The target is an AhpC/TSA family antioxidant protein from Acidipropionibacterium.

Target sequence: MRRRGLNARLAGAVAICWLAGGCTTSSPGAAESAGAGAADASAARASAGLASCTTGASDRSSATGATSGTRSGRAVAGSPLPALTLACIGGAPQMPVRAALAGKPHVINLWASWCRPCRAEAPMMATVSRELDGKVGFLGIDYGEQSTDDGIGFAAAAGWGYPQLQDPDAATKSAWGITGLPVTLLVGADGTVVRRLDGAWTSPDQLRRAVRESLEVS

Starting minibinder sequence: QDPNYVGVEPEDRIAGSQDIFRERLAAGELTPAERQREKDRLEAFRRKHGLKPSDPAFARFRREIDRAL

Predicted complex (target, then binder):
């Protein structure tokens, strides 16, 4: 029989079930917005199918190590890549850029969704990175987006199968001397910048040759 | 002045966004809602970076969006 204390609970459960989800305008506080925004950015990255960032150290470790030693305001050929900690696109996790290289030779490409020449070269980055998979790592850095969703959307559309970090606060400007986009850094396995190109590559063959000559692909 | 290399200052970022908007608009790739979203985002960017409404890069892009709405 009914007698139905169950009815009140079932009605409540149904309302709670839907109410818990997406309807809540509940706490418009800045802290809730910030937390929801970080979670939403991470979810958007994951649902866009972007590569995970590999992490070699915790964010705390990177903070302690990042300020020592390298004081260059420029990423220039013949010098170590200056220390910098950036988040994976979407806002987390944070990591030293050198940890993202995992001791492998890399192509580091700085770009932005608002950067027309970056958009023009994006297909050749996708093509060459797939050809060199397992031989040379690729790492993108999304510079100065108005919102994280723009960078995530462009990277997904570009079909890049390699990790992306973000630089929304322009830390690479002072740390690496970035004054324009795109920029490509060819970085040896030891973390030394071997070559820097300011401006877009003009062909996939140009990029392949530069990688072969600079990073000793064998 | 390299067409393959763009600056990174706030005004350069506005100019780059305007170029992308213009290309996508011409290609029929922007809905009215997306055009309105771009207007709202341009205003938020101006405020974040302390640009005046009279800033030439801002004003040029704002006018182009308004014509497309």
């Amino acid at each position: 029989m009914r007698r139905r204390g169950l009815n009140a609970r079932l009605a409540g459960a149904v309302a709670i079930c839907w109410l818990a989800g997406g309807c809540t305008t509940s706490s418009p506080g800045a802290a809730e917005s910030a937390g929801a925004g970080a979670a939403d950015a991470s979810a958007a990255r994951a649902s866009a199918g972007l590569a995970s960032c590999t992490t070699g150290a915790s964010d705390r470790s990177s903070a302690t190590g990042a300020t020592s030693g390298t004081r260059s305001g420029r990423a220039v050929a013949g010098s170590p890549l200056p220390a910098l900690t950036l988040a994976c696109i979407g806002g987390a996790p944070q990591m030293p850029v050198r940890a993202a290289l995992a001791g492998k030779p890399h192509v580091i490409n700085l770009w932005a969704s608002w950067c027309r020449p970056c958009r023009a070269e994006a297909p050749m980055m996708a093509t060459v990175s797939r050809e060199l998979d397992g031989k040379v790592g690729f790492l993108g850095i999304d510079y100065g987006e108005q919102s994280t969703d723009d960078g995530i959307g462009f990277a997904a559309a570009a079909g890049w199968g390699y990790p992306q970090l973000q630089d929304p606060d322009a830390a690479t400007k002072s740390a690496w001397g970035i004054t324009g986009l795109p920029v490509t850094l060819l970085v040896g396995a030891d973390g030394t910048v071997v070559r820097r190109l300011d401006g877009a590559w003009t062909s996939p063959d140009q990029l392949r040759r530069a990688v072969r000559e600079s990073l000793e692909v064998s | 002045q390299d067409p393959n290399y763009v600056g990174v200052e706030p005004e350069d970022r506005i100019a780059g966004s305007q170029d992308i908007f213009r290309e996508r608009l011409a290609a029929g790739e922007l809905t009215p809602a997306e055009r309105q979203r771009e207007k709202d985002r341009l205003e938020a960017f101006r405020r974040k970076h302390g640009l005046k409404p009279s800033d030439p890069a801002f004003a040029r892009f704002r006018r182009e969006i308004d014509r497309a709405l």

All structures and outcomes here were computed, not measured in an assay.

Trial 1 changed the binder's valine 8 to leucine, arginine 13 to methionine, isoleucine 20 to arginine and phenylalanine 45 to leucine. In the model, these mutations appeared to leave the binder worse at binding the target. In the first helix, Met13 lacked arginine's hydrogen bond to the target's Gly144 backbone, and Arg20 left the target's Trp114 for Ser113. In the second, Leu45 only grazed the target's Gln146. These losses may have outweighed gains such as Leu8 reaching the target's Ile178, and the starting design was kept.

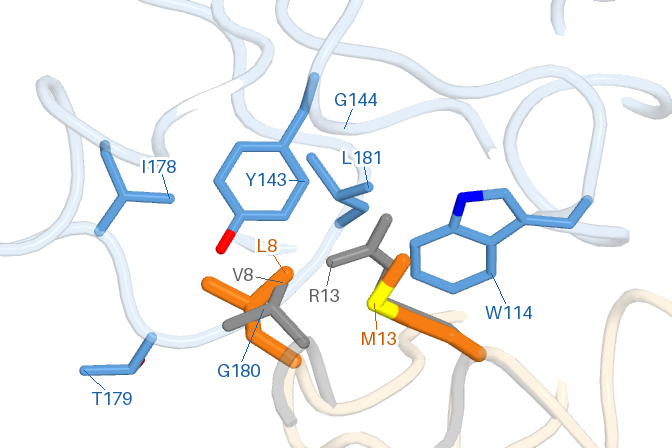
Valine 8 to leucine and arginine 13 to methionine near the target's Trp114, Gly144 and Ile178, with old side chains gray, new ones orange and target residues blue. Here and below, any dashes link polar atoms that lie close in one sampled model; the text counts only contacts that most of the models share.

Trial 2 changed arginine 37 to phenylalanine and arginine 41 to glutamine, both in the second helix. With them, the binder was predicted to rank far below the starting design. Position 37 made no steady contact before or after, but neutral Gln41 lost the salt bridge to the target's Asp150, suggesting that a positive charge was useful there.

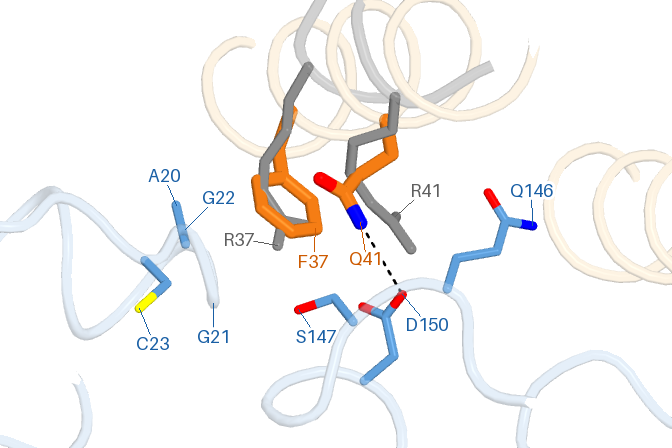
Arginine 41 to glutamine and arginine 37 to phenylalanine, with the target's Gln146, Ser147 and Asp150.

Trial 3 changed arginine 13 to glutamine and serine 17 to glutamate in the first helix. Relative to the starting design, the pair strengthened the predicted association. Gln13 preserved both the contact with the target's Trp114 and the hydrogen bond to its Gly144. Glu17 lay against Trp114, which serine had hardly reached, and the binder's Val8 gained a backbone hydrogen bond with the target's Thr179. These gains perhaps offset placing Glu17 near the target's acidic Glu145 and Asp150. Both mutations were carried forward.

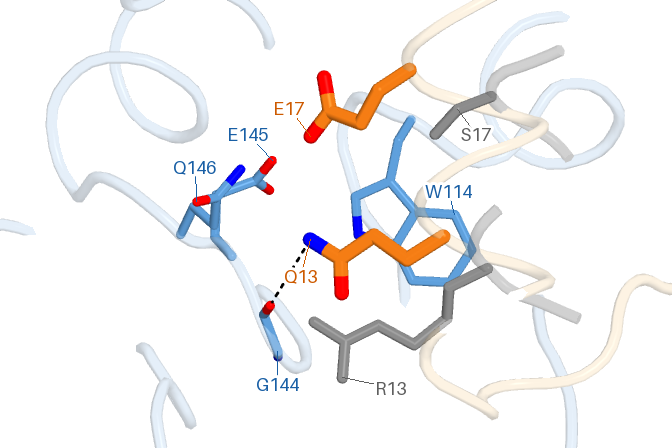
Arginine 13 to glutamine and serine 17 to glutamate, with the target's Trp114, Gly144 and Glu145.

Trial 4 changed valine 8 to arginine, glutamate 9 to alanine, arginine 24 to glutamate and arginine 41 to lysine. The variant was expected to associate far less readily than the best design so far. Arg8 and Glu24 formed salt bridges with the target's Asp167 and Arg4, respectively. However, Ala9 lost the bridge to the target's Lys173, Gln13 lost its hydrogen bond, and Lys41 sat near the target's positive Arg3 and Arg4. Fitting a charged side chain into valine's partly hydrophobic site may also have been costly.

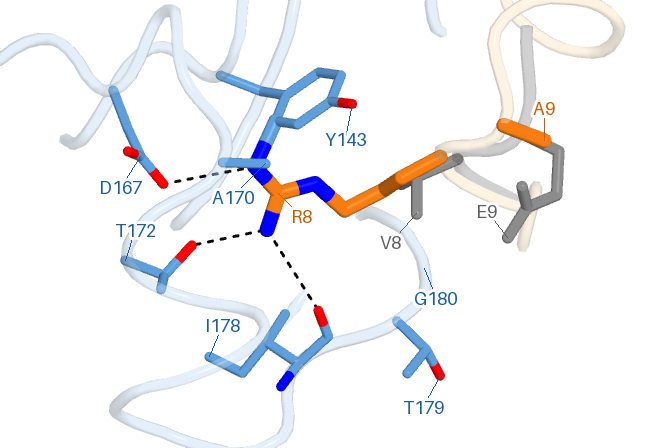
Valine 8 to arginine and glutamate 9 to alanine, with the target's Tyr143, Asp167 and Thr179.

Trial 5 changed alanine 33 to asparagine and glutamate 38 to tryptophan. According to the prediction, the binder was about as good at holding the target as before. Neither second-helix position had a lasting contact in either design, which may explain the tolerance, although the binder shifted and Gln13 lost its hydrogen bond. The mutations were not kept.

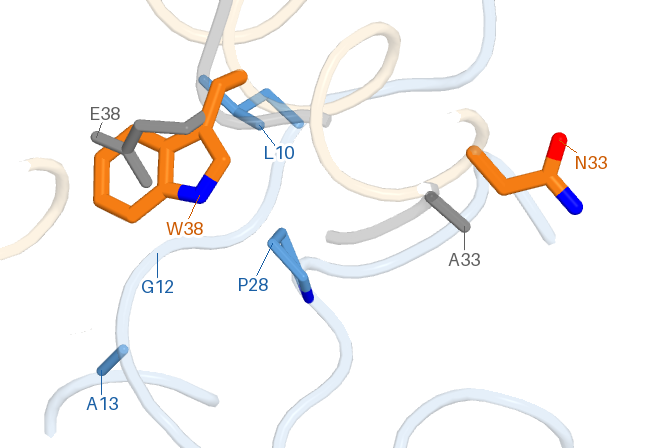
Glutamate 38 to tryptophan and alanine 33 to asparagine, with the target's Leu10, Ala13 and Pro28.

Trial 6 changed asparagine 4 to aspartate, glutamate 17 to phenylalanine, arginine 24 to histidine and leucine 30 to lysine. The variant was computed to be a far worse binder than the best design so far. Asp4 retained the backbone hydrogen bond with the target's Ala200, Phe17 touched the target's Trp114 and Gln146, and positions 24 and 30 stayed off the interface. Gln13 lost its hydrogen bond, but trial 5 had tolerated that, so the contacts did not explain the large drop.

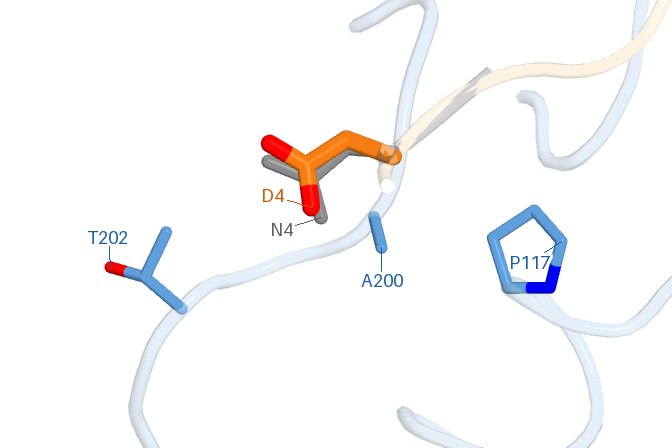
Asparagine 4 to aspartate, with the target's Pro117, Ala200 and Thr202.

Trial 7 changed tyrosine 5 to arginine, glutamine 13 to asparagine, aspartate 19 to glycine and arginine 41 to lysine. In the model, this set appeared to leave the binder better at binding the target. The shorter Asn13 kept glutamine's contacts and added a hydrogen bond to the target's Gln146, while Lys41 maintained the bridge to the target's Asp150 and also touched Ser147. In the N-terminal loop, Arg5 traded tyrosine's broad packing for hydrogen bonds to the target's Thr179. Together, these contacts may have compensated for the salt bridge that Asp19 had made with the target's Arg116. All four mutations were carried forward.

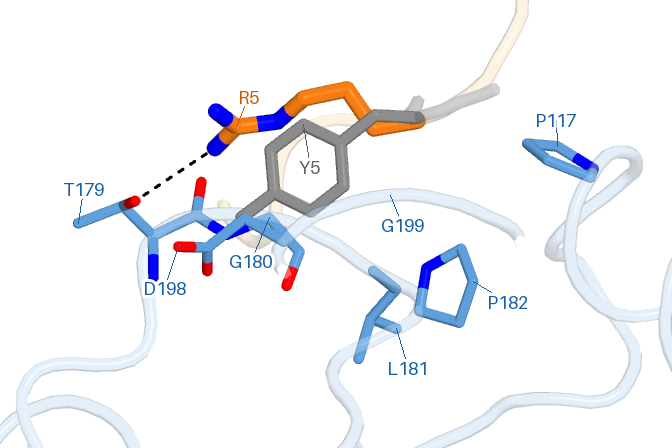
Tyrosine 5 to arginine, with the target's Thr179, Gly180 and Leu181.

Trial 8 changed valine 6 to glutamine and glutamate 29 to tyrosine, both in loops. With them, the binder was predicted to rank far below the best design so far, and it could not be placed reliably on the target. Val6 had rested against the target's Cys115 and Pro117, whereas Glu29 had no stable partner. A polar side chain on that nonpolar patch was the likelier cause, though it was not tested alone.

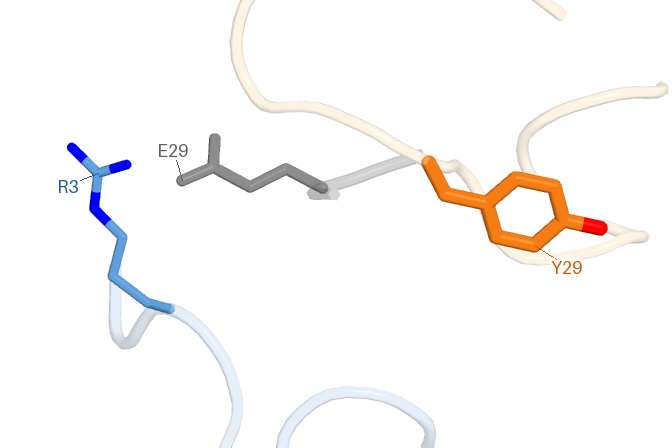
Glutamate 29 to tyrosine, overlaid on the earlier design's pose, with the target's Arg3.

Trial 9 changed only arginine 24 to asparagine, in the first helix. Relative to the best design so far, it greatly weakened the predicted association. Neither residue made steady contact with the target, so the effect was presumably indirect. Asparagine suits helices less well than arginine, and along the same helix Asn13 lost its hydrogen bonds and Glu17 left the target's Gln146.

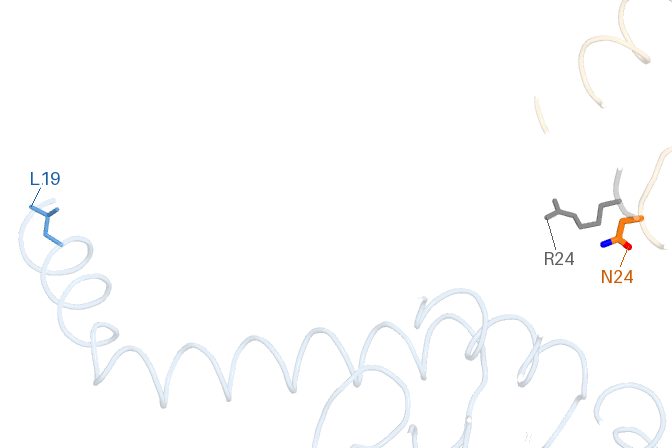
Arginine 24 to asparagine, with the target's Leu19.

Trial 10 changed phenylalanine 45 to glutamine in the second helix. This variant was expected to associate less readily than the best design so far. Gln45 still met the target's Gln146, but the binder's Asn13 and Glu17 lost their contacts with that residue, and Lys41 left the target's Ser147. The aromatic ring may have steadied this whole patch better than a flexible amide could.

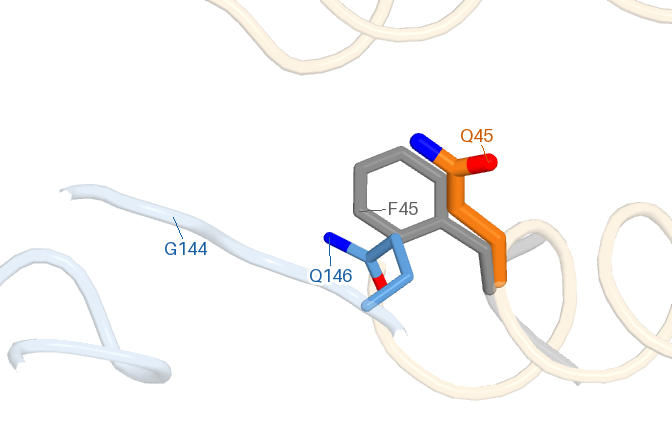
Phenylalanine 45 to glutamine, with the target's Gly144 and Gln146.

Trial 11 changed glutamate 9 to glutamine and asparagine 13 to leucine. According to the prediction, the pair made the binder far worse at holding the target, and no dependable bound arrangement emerged. Gln9 lacked the charge that had paired with the target's Lys173, and leucine's side chain could not hydrogen-bond to the target's Gly144 or Gln146. Either loss, or both, could have been responsible.

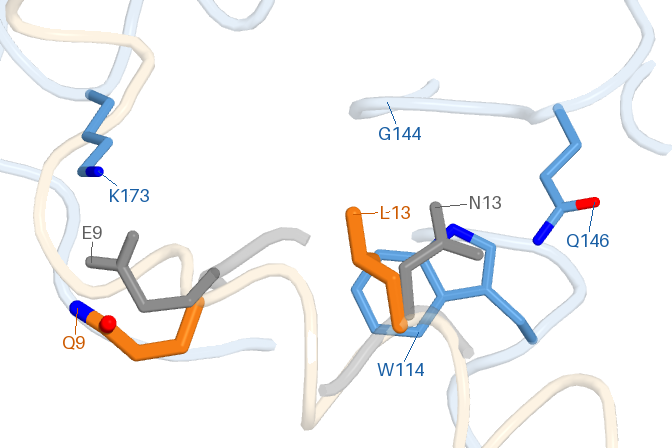
Asparagine 13 to leucine and glutamate 9 to glutamine, overlaid on the earlier design's pose, with the target's Gly144, Gln146 and Lys173.

Trial 12 changed asparagine 4 to valine, arginine 5 to phenylalanine, glycine 16 to tyrosine and glutamate 34 to leucine. As modelled, the variant was a much poorer binder than the best design so far. Val4 kept its backbone hydrogen bond, Tyr16 leaned on the target's Trp114, and Leu34 stayed off the interface. Phe5 packed broadly but lost arginine's hydrogen bonds to the target's Thr179, while Val8 lost its hydrogen bond to the target's Tyr143 and its contact with Ile178. Extra hydrophobic surface apparently could not make up for a differently seated loop.

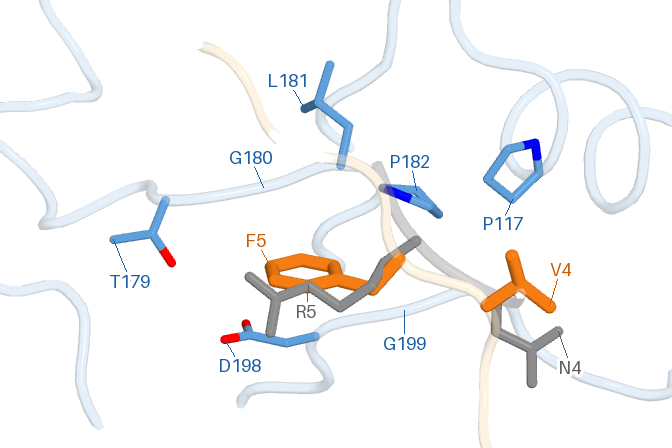
Arginine 5 to phenylalanine and asparagine 4 to valine, with the target's Thr179, Leu181 and Asp198.

Trial 13 changed arginine 5 to tyrosine, valine 6 to leucine, valine 8 to alanine and phenylalanine 45 to asparagine. In the model, the binder appeared far worse at binding the target, and its position was uncertain. Earlier designs had accommodated Tyr5, so resizing both loop valines and removing the Phe45 ring were more plausible causes.

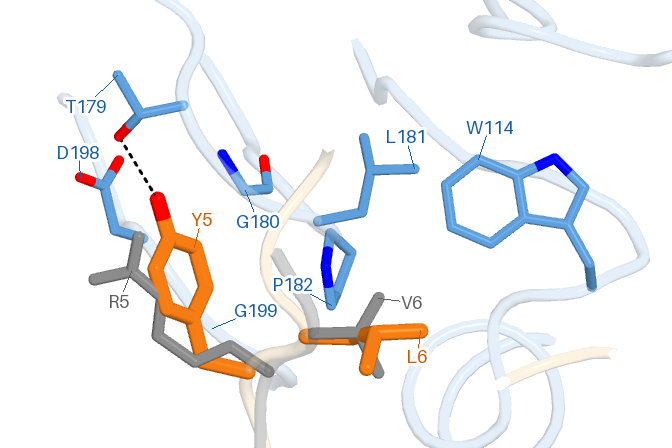
Arginine 5 to tyrosine and valine 6 to leucine, overlaid on the earlier design's pose, with the target's Trp114, Thr179 and Leu181.

Trial 14 changed isoleucine 20 to tyrosine in the first helix. With this mutation alone, the binder was predicted to rank above the best design so far. Isoleucine had touched the target's Trp114, whereas tyrosine lay against its Ser113 and Arg119, and the binder's Glu23 gained a salt bridge to that arginine. Aromatic rings pair well with arginine, so Tyr20 may have helped position it. The mutation was carried forward.

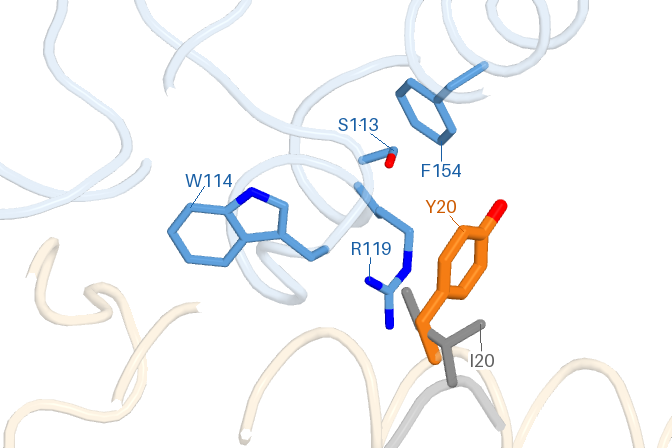
Isoleucine 20 to tyrosine, with the target's Ser113, Trp114 and Arg119.

Trial 15 changed glutamate 38 to histidine in the second helix. Relative to the best design so far, it left the predicted association about the same. It removed a negative charge near the target's Asp150 but formed no lasting contact of its own. As in trial 5, this position seemed to matter little, and the mutation was not kept.

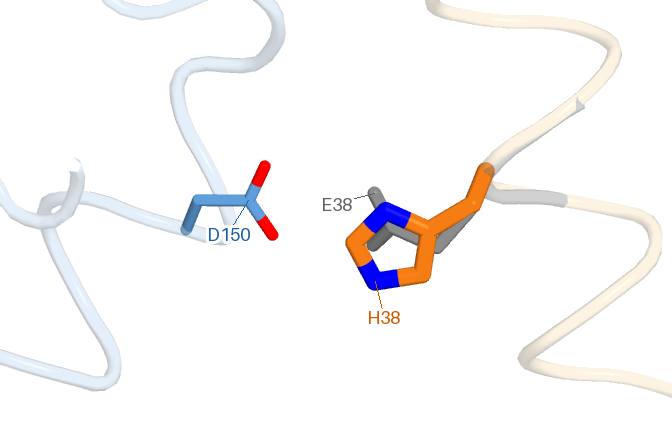
Glutamate 38 to histidine, with the target's Asp150.

The best design overall came from trial 14 and was predicted to bind far better than the start. Its new residues were Arg5, Asn13, Glu17, Gly19, Tyr20 and Lys41.

Final sequence: QDPNRVGVEPEDNIAGEQGYFRERLAAGELTPAERQREKDKLEAFRRKHGLKPSDPAFARFRREIDRAL

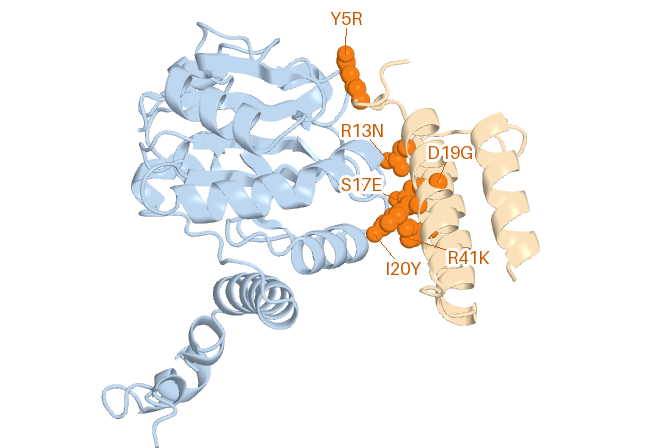
The whole final complex, with the target pale blue, the binder pale orange and side chains that differ from the start as orange spheres.

The predictions favored a binder whose N-terminal loop made backbone hydrogen bonds from positions 4 and 6 to the target's Ala200 and Leu181. Compact valines suited position 6, against the target's Cys115 and Pro117, and position 8, against its Tyr143 and Ile178 to Leu181. Beside them, Arg5 hydrogen-bonded to the target's Thr179 and acidic Glu9 paired with its Lys173.

In the first helix, they favored a small hydrogen-bonding amide at 13 for the target's Gly144 and Gln146, enough length at 17 to reach its Trp114, and tyrosine at 20 with glutamate at 23 around its Arg119. In the second, they favored positive residues at 37 and 41 facing the target's Asp150, and an aromatic ring at 45 against its Gln146. The binder's Lys48, never varied, added a salt bridge to the target's Asp169.

The predictions disfavored variants that replaced the loop valines, neutralized position 9 or 41, or made position 13 hydrophobic, although those mutations always came with others. Single mutations argued more directly against glutamine at 45 and asparagine at 24, even though position 24 had no steady contact with the target.